The binder covers a patch of a bacterial C_GCAxxG_C_C family protein where helices and loops lie side by side, mixing charged side chains with hydrophobic ones. Every structure and binding effect described here is predicted by computation, and none is measured in a laboratory.

Target sequence: MESKIREAVDKKISGKYNCAQAVACSYADVVQSDEDALYNAAAAFGAGMGCMEGTCGAIVGAGIVLGLKYKDKARAMKALKQVLLAFKQRNGCTICKQLKGLETKKVVRECNDCVADAAEFLENVLTAE

Starting binder, an antibody Fv: VH: DVQLQESGPSLVKPSQTLSLTCSVTGDSITSNSWSWIRKFPGNRLEYMGFVGHYGYTYYNPSLKSRISITRDTSKNQYYLDLNSVTTEDTATYYCANNQLEYWGQGTLVTVSA VL: DIVLTQSPATLSVTPGNSVSLSCRASQSVFQLLHWYQQKSHESPRLLIKYADALESGIPSRFSGSGSGTDFTLSINSVETEDFGMYFCQQSLEEPRTFGGGTKLEIK

Computed backbone of the complex, before any changes:
């Protein structure tokens, strides 16, 4: 599978995609889905679900990809857990406000890097199959 | 301690490429993202863009067609190239970490014939 | 782009008096709003991060408040070294943007 990490980051920094959209839309071919459908399905999960209290949108975007790829809730949940735990091991947290530094007043991982990390871990799970 | 220092020419002719170097000490350039900012006469600050620790870049849309930010991990340096400059590009140029916590001293670049 | 509007453009004050500087964002930036001081011939200096967190080494006479769209930098008992430019900056989205600045000058 050709890597989509650069594409996901480019989508995010274009300003036209939030973190969830950037990850999900980059894998439209992999899940054989319409990009507009992925764009709209992922739209609500940017900025920690609009309030920074939620899970990083990039991880949510990876979850959308895995759900559409496997079409089996147990398999998709197991795969996303691997992505989330790898993300947490690298970055120490998964919640938007923590990553952006609102709690500690020091950024933990910048949003574009979070997109890159989530895409990397998603690909690791997808290629391990 | 993280330290940043800009270097490059202080005078550039119109239509040429403005090229600056930022030398980083006290941190590896691959462990963070690194920014360029400029301040125009009249005290207007403009965020220009960054290069990420994976090598990806962001450019302010106002500069996208003219700007390039690159890095050399072996020298622990990153670079600004601004093409086709005009007198309106006269500014003090700063390098900084991406969080804009640590700034270089700034270098005035004048664009004039 | 998120526009940050600072007011007043110039603020004249006698040392010892207190002042407040305003920054208004064109949309909510939550608390991803930061304040910088820039004196003549110096680089910008981070004063306040995340709207209200005083940066290490900054005198306690500086304080910040606000969330969403309206933010204030307060200087209690202005000292002569405080004169210069003050900028707010948002880090919610790219491009990061700065306010137009407030010049703090002696009355």
């Amino acid at each position: 599978m050709e890597s989509k990490i650069r594409e996901a980051v480019d989508k995010k920094i274009s300003g036209k995609y939030n973190c969830a959209q950037a990850v999900a839309c980059s894998y439209a071919d992999v899940v054989q889905s319409d990009e507009d459908a992925l764009y709209n399905a992922a739209a609500a999960f940017g900025a920690g679900m609009g309030c920074m209290e939620g899970t990083c949108g990039a991880i949510v975007g990876a979850g959308i990809v895995l759900g559409l790829k496997y079409k089996d809730k147990a398999r998709a949940m197991k795969a996303l857990k691997q992505v989330l735990l790898a993300f947490k091991q690298r970055n120490g947290c998964t919640i938007c406000k923590q990553l952006k530094g609102l709690e500690t007043k020091k950024v933990v991982r910048e949003c574009n890097d979070c997109v890159a990390d989530a895409a990397e871990f998603l690909e690791n799970v997808l290629t391990a199959e | 301690d993280v330290q940043l220092q800009e270097s490059g020419p202080s005078l550039v002719k119109p239509s040429q490429t403005l090229s600056l170097t930022c030398s980083v000490t006290g941190d590896s350039i691959t462990s963070n993202s690194w920014s360029w900012i400029r301040k125009f006469p009249g005290n207007r600050l403009e965020y220009m863009g960054f290069v990420g620790h994976y090598g990806y870049t962001y450019y302010n849309p106002s500069l996208k067609s003219r700007i390039s930010i690159t890095r050399d991990t072996s020298k622990n340096q990153y670079y600004l190239d601004l093409n086709s400059v005009t007198t309106e590009d006269t500014a003090t140029y700063y390098c900084a970490n991406n969080q804009l916590e640590y700034w270089g001293q700034g270098t005035l670049v004048t664009v004039s014939a | 782009d998120i526009v940050l509007t600072q007011s007043p453009a110039t603020l004249s004050v006698t040392p010892g008096n207190s002042v407040s500087l305003s920054c208004r964002a064109s949309q909510s930036v939550f608390q991803l709003l930061h304040w910088y001081q820039q004196k003549s011939h110096e680089s910008p200096r981070l004063l306040i991060k995340y709207a209200d967190a005083l940066e290490s080494g900054i005198p306690s006479r500086f304080s910040g408040s606000g969330s969403g769209t309206d933010f204030t930098l307060s200087i209690n008992s202005v000292e002569t070294e405080d004169f210069g430019m003050y900028f707010c900056q948002q880090s919610l989205e790219e491009p990061r943007t700065f306010g137009g600045g407030t010049k703090l000058e002696i009355k």

Residues are numbered sequentially along each chain, not by an antibody scheme, and binder residues are labelled heavy or light. Each design is made from, and compared with, the template, meaning the best design so far. The starting Fv, which has no reliably modelled position on the target, is the first template.

Light F30G, in CDR-L1, is predicted to weaken binding. It removes an aromatic side chain and frees the backbone, but neither version docks reliably, so no contact explains the loss.

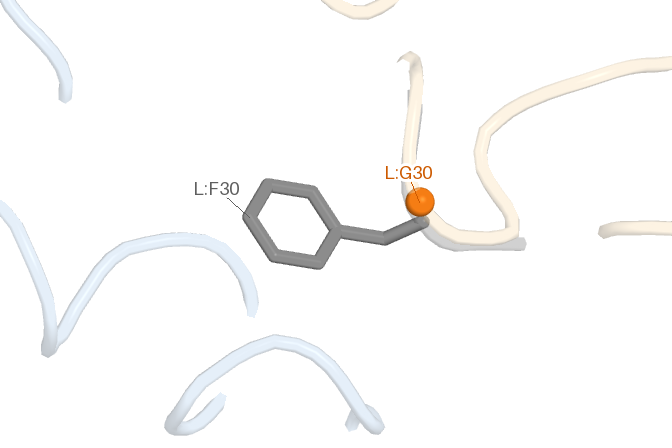
Light F30G with the old binder overlaid on the new pose, the old side chain gray and the new residue orange; target residues, blue in the close-ups, are too distant to draw here. Here and below, any dashes link polar atoms that lie close in one sampled model; some don't hold up in repeat predictions, and the text doesn't count them.

With light F30Y, L32K and L92F together, predicted binding is weaker. CDR-L1 gains a hydroxyl and a positive charge, and CDR-L3 an aromatic ring. The pose stays uncertain, and the effects cannot be separated.

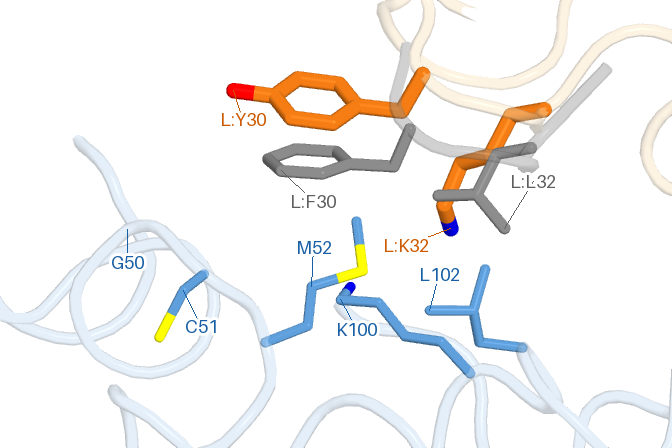
Light L32K and F30Y with target Gly50, Cys51, Met52, Lys100 and Leu102.

The design combining heavy S33E with light Y50I and D52Y scores below the template. It adds an acid to CDR-H1, removes one from CDR-L2 and relocates that loop's tyrosine, without yielding a dependable interface.

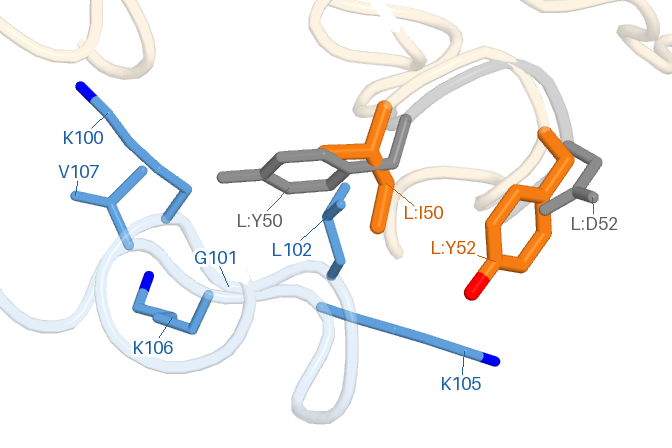
Light Y50I and D52Y beside the target stretch from Lys100 to Val107.

Predicted affinity decreases with heavy Y58M, heavy N98K and light L32D. CDR-H2 loses a ring, while CDR-H3 and CDR-L1 each acquire a charge. The placement is too uncertain to trace the cause.

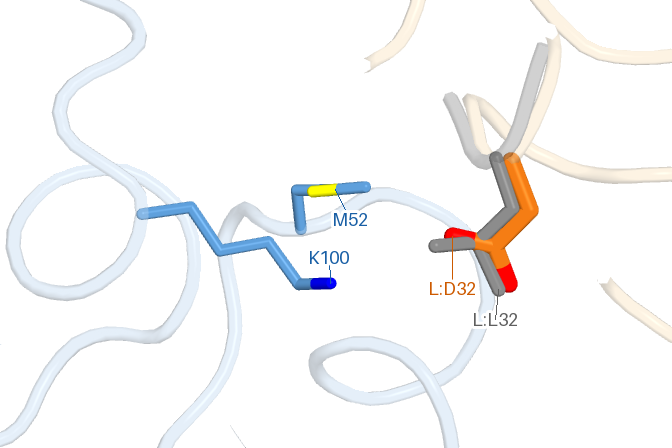
Light L32D near target Met52 and Lys100, with the old binder overlaid on the new pose.

Heavy N98H with light L32P is predicted to destabilize the complex. Histidine is bulkier than asparagine and proline restricts the backbone, but no trustworthy contacts show whether either matters.

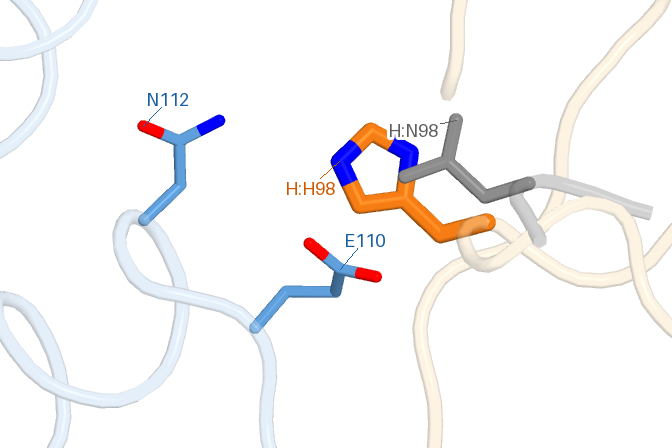
Heavy N98H with target Glu110 and Asn112.

Together, heavy H53K, heavy Y56L and light Y50S score below the template. They add a positive charge to CDR-H2 and strip a tyrosine from both CDR-H2 and CDR-L2. Docking remains unresolved.

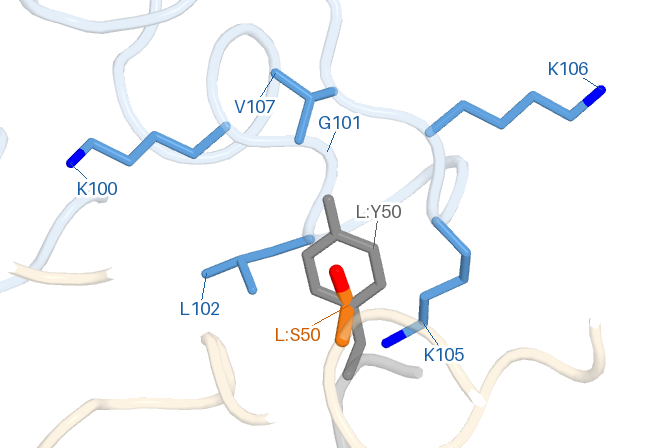
Light Y50S with target Lys100, Gly101, Leu102, Lys105, Lys106 and Val107.

For light D52W alone, predicted binding is weaker. A small acid in CDR-L2 becomes a large neutral ring, and without a settled pose, lost charge cannot be told from added bulk. The starting Fv remains the template.

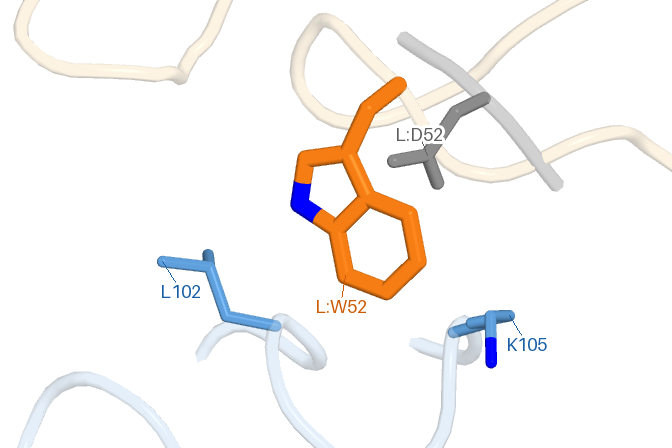
Light D52W near target Leu102 and Lys105.

Heavy H53R with light A53S and L92I is predicted to strengthen binding, and this design becomes the template. An interface is now modelled with confidence. In CDR-H2, heavy Arg53 lies against target Asp113 and forms a salt bridge with it, despite the like charge of target Arg109 nearby. Light Ser53 in CDR-L2 rests against target Lys105, while light Ile92 makes no consistent contact. The salt bridge is a plausible anchor, although no design isolates its contribution.

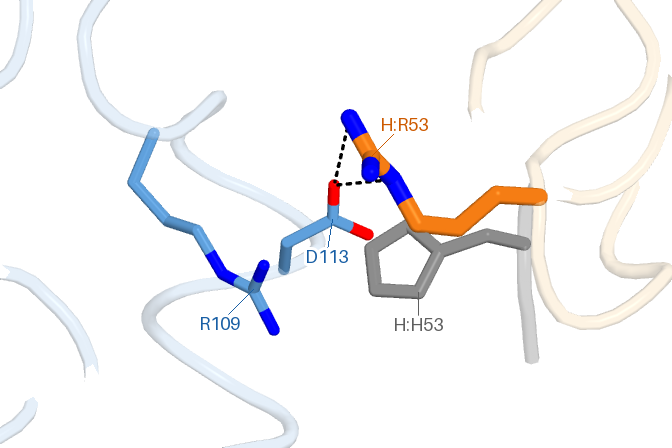
Heavy H53R with target Arg109 and Asp113.

Predicted affinity increases with heavy S33G, which is carried forward. The CDR-H1 serine hydrogen-bonds to target Glu110, whereas glycine has no persistent contact. Elsewhere, heavy Arg53 gains packing against target Arg109, and heavy Tyr54 gains a hydrogen bond to target Asp117. Removing the side chain may let neighbouring CDR-H2 settle more favorably, outweighing the lost bond.

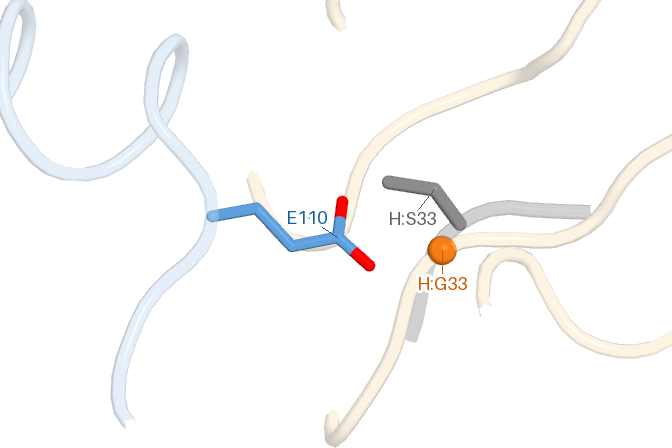
Heavy S33G with target Glu110.

Heavy F50Y with light F30V is predicted to weaken binding greatly. In the template, heavy Phe50 in CDR-H2 only grazes target Ile13 and Asn112, while light Phe30 lies against Cys51 and Met52 of a target loop. The new design has no reliable pose. Valine may be too short to cover these sulfur-containing side chains, or the added hydroxyl may fit poorly.

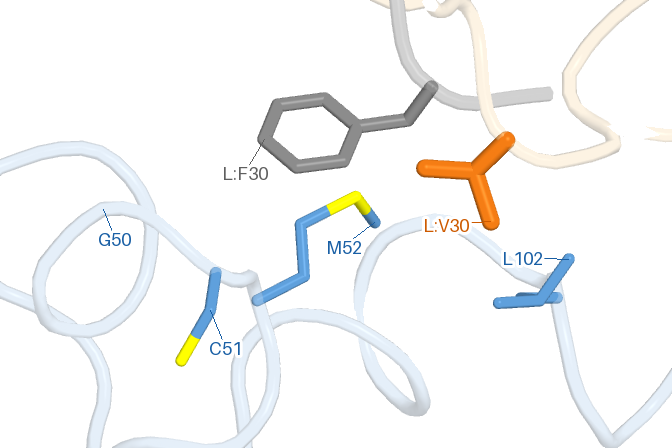
Light F30V with target Gly50, Cys51, Met52 and Leu102.

Heavy Y56W scores below the template. The CDR-H2 tyrosine sits against Arg6 and Val9 on a target helix, and tryptophan keeps these contacts while reaching target Ile13 and Ala116. However, heavy Arg53 loses its packing on target Arg109, and heavy Tyr54 loses both its contact with target Ala116 and its hydrogen bond to target Asp117. The larger ring seems to gain surface at its neighbours' expense.

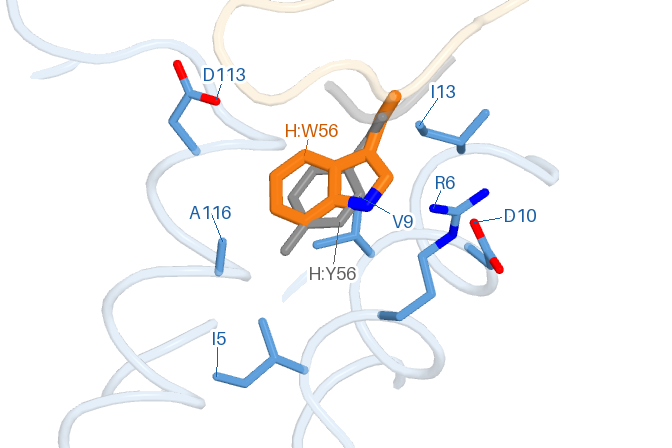
Heavy Y56W among target residues including Arg6, Val9, Ile13 and Ala116.

Light E93S leaves predicted binding essentially unchanged, and the template is retained. Neither side chain at this CDR-L3 position touches the target consistently, which probably explains why the charge is dispensable.

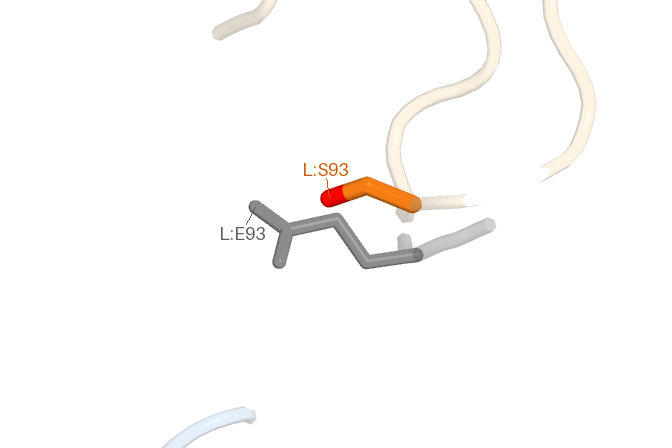
Light E93S, with no target residue near enough to draw.

The combination of heavy Y56I, T57W and N98R is predicted to destabilize the complex. Heavy Ile56 keeps target Val9 but loses target Arg6, which heavy Trp57 now contacts; the former threonine only brushes target Ile13. Heavy Arg98 still lies against target Glu110 but trades the asparagine's hydrogen bond there for a salt bridge with target Asp113. Light Tyr50 gains packing on target Lys100, and light Arg96 a salt bridge with target Glu110. Against this, heavy Arg53 loses packing on target Arg109 and Asp113, and heavy Tyr54 on Asp113. The new ion pairs apparently fail to repay a looser CDR-H2 fit.

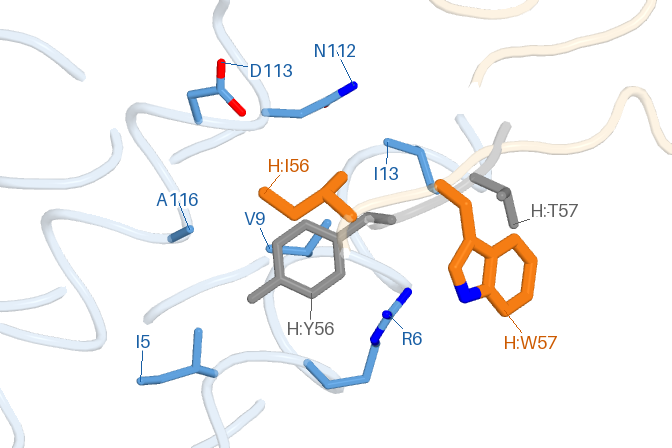
Heavy Y56I and T57W with target residues including Arg6, Val9, Ile13 and Asp113.

With light L32K and D52E, predicted binding is much weaker. The template's light Leu32 nestles against target Met52 and Leu102, and light Asp52 forms a salt bridge with target Lys105. After the replacements, the Fv cannot be placed with confidence. Glutamate preserves the negative charge, so a lysine on a hydrophobic patch is the likelier problem, though the longer acid could also contribute.

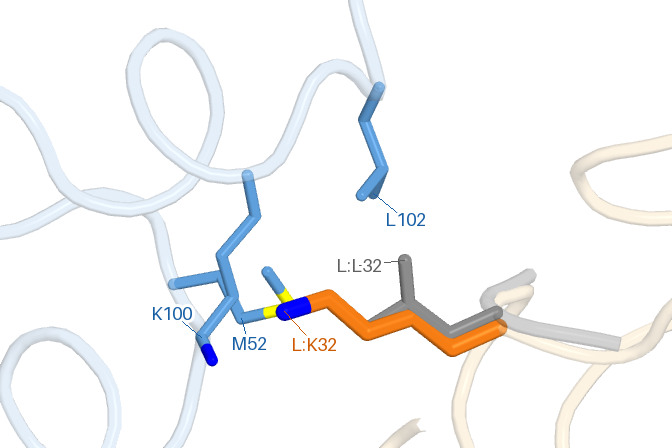
Light L32K near target Met52, Lys100 and Leu102, with the variant overlaid on the earlier pose.

Predicted affinity decreases sharply with heavy Y54H, heavy Y58L and light K49Y. In the template, heavy Tyr54 hydrogen-bonds to target Arg109 and Asp117 and covers target Asp113 and Ala116, while heavy Tyr58 rests on target Ile13. Light Lys49, a framework residue, lies along target Lys105 and hydrogen-bonds to its backbone. No dependable pose survives. Histidine probably cannot match the reach of tyrosine's hydroxyl, but any of these replacements could be responsible.

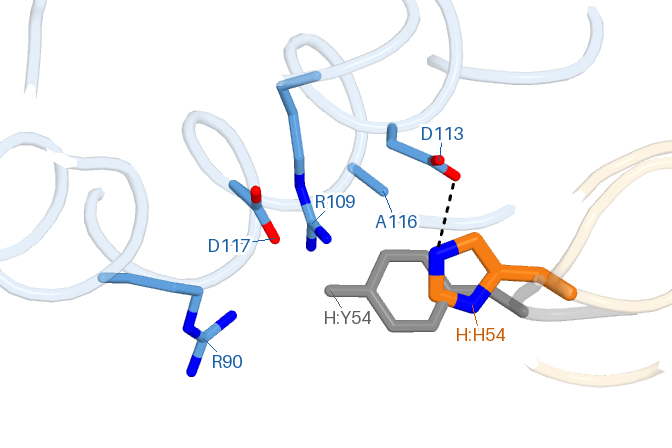
Heavy Y54H with target Arg90, Arg109, Asp113, Ala116 and Asp117.

Heavy E101D with light R96Y is predicted to stabilize the complex, and both enter the template. Neither position, in CDR-H3 and CDR-L3 respectively, holds a steady target contact before or after. Instead, light Glu94 gains a salt bridge with target Lys12 and a hydrogen bond to target Asn112. The effect appears indirect: removing a nearby arginine might free the glutamate, though the two replacements are not tested separately.

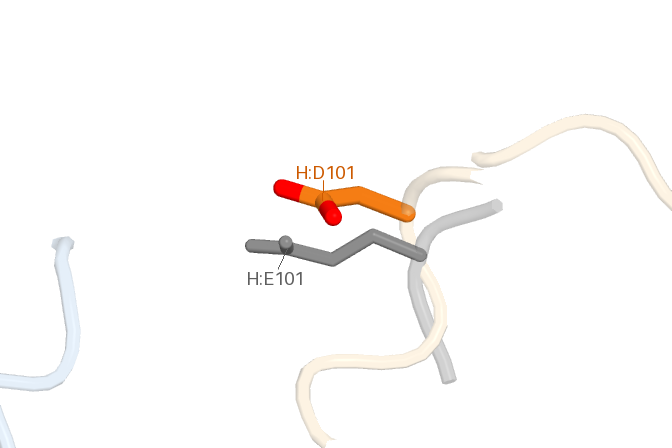
Heavy E101D, with no target residue within drawing distance.

For light F30L with K49E, predicted binding is weaker. Light Leu30 gives up the phenylalanine's packing on target Cys51 and Met52 and only skims target Ala47 and Gly50. Light Glu49 forms a salt bridge with target Lys105 in place of the lysine's packing. Across the interface, heavy Tyr54 loses its hydrogen bond to target Arg109, and heavy Gln99 loses its packing on target Val107 and its hydrogen bond to target Glu110. The better charge match seems insufficient to offset these losses.

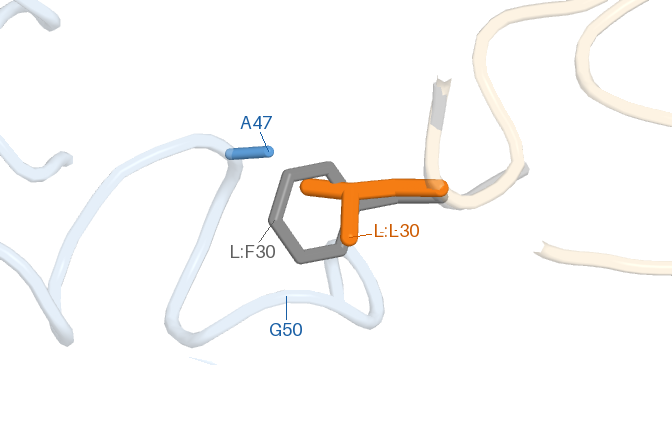
Light F30L near target Ala47 and Gly50, with the old binder overlaid on the new pose.

The best design overall carries heavy S33G, H53R and E101D with light A53S, L92I and R96Y. Its predicted binding is far stronger than that of the starting Fv, and its interface is modelled with confidence.

Final binder: VH: DVQLQESGPSLVKPSQTLSLTCSVTGDSITSNGWSWIRKFPGNRLEYMGFVGRYGYTYYNPSLKSRISITRDTSKNQYYLDLNSVTTEDTATYYCANNQLDYWGQGTLVTVSA VL: DIVLTQSPATLSVTPGNSVSLSCRASQSVFQLLHWYQQKSHESPRLLIKYADSLESGIPSRFSGSGSGTDFTLSINSVETEDFGMYFCQQSIEEPYTFGGGTKLEIK

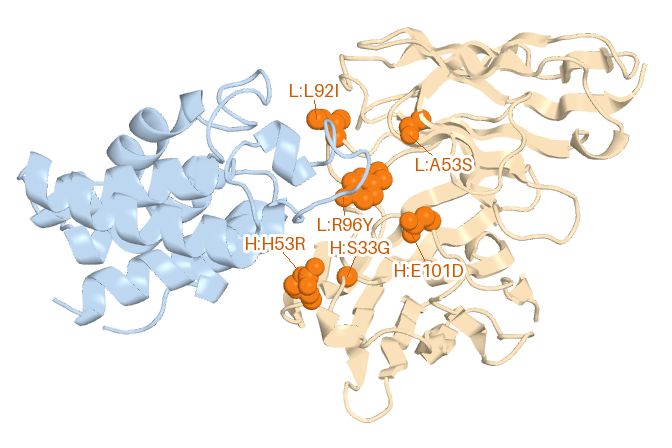
The final complex, with the target pale blue, the binder pale orange and side chains that differ from the start as orange spheres.

On the target's helices, the predictions favor a long positive side chain at heavy 53 to pair with target Asp113, and a tyrosine at heavy 54 to hydrogen-bond with target Arg109 and Asp117. Heavy Tyr56 and Tyr58 cover target Arg6, Val9 and Ile13, and glycine is preferred to serine at heavy 33. Light Glu94 supplies an acid for target Lys12.

On the target's loops, the favored design uses neutral amides, heavy Asn98 and Gln99, to hydrogen-bond with target Glu110. Hydrophobic light Phe30 and Leu32 cover target Cys51, Met52 and Leu102. Light Tyr50 lies along target Gly101 and Leu102 and hydrogen-bonds to the backbone of target Lys100, while light Lys49, Asp52 and Ser53 surround target Lys105, with the aspartate providing the opposite charge.

The predictions disfavor tryptophan at heavy 56 or light 52, smaller residues at light 30, and charge at light 32, although much of the evidence for the last two comes from combined replacements. They also disfavor adding a salt bridge or extra surface when it loosens the fit of heavy Arg53 and Tyr54.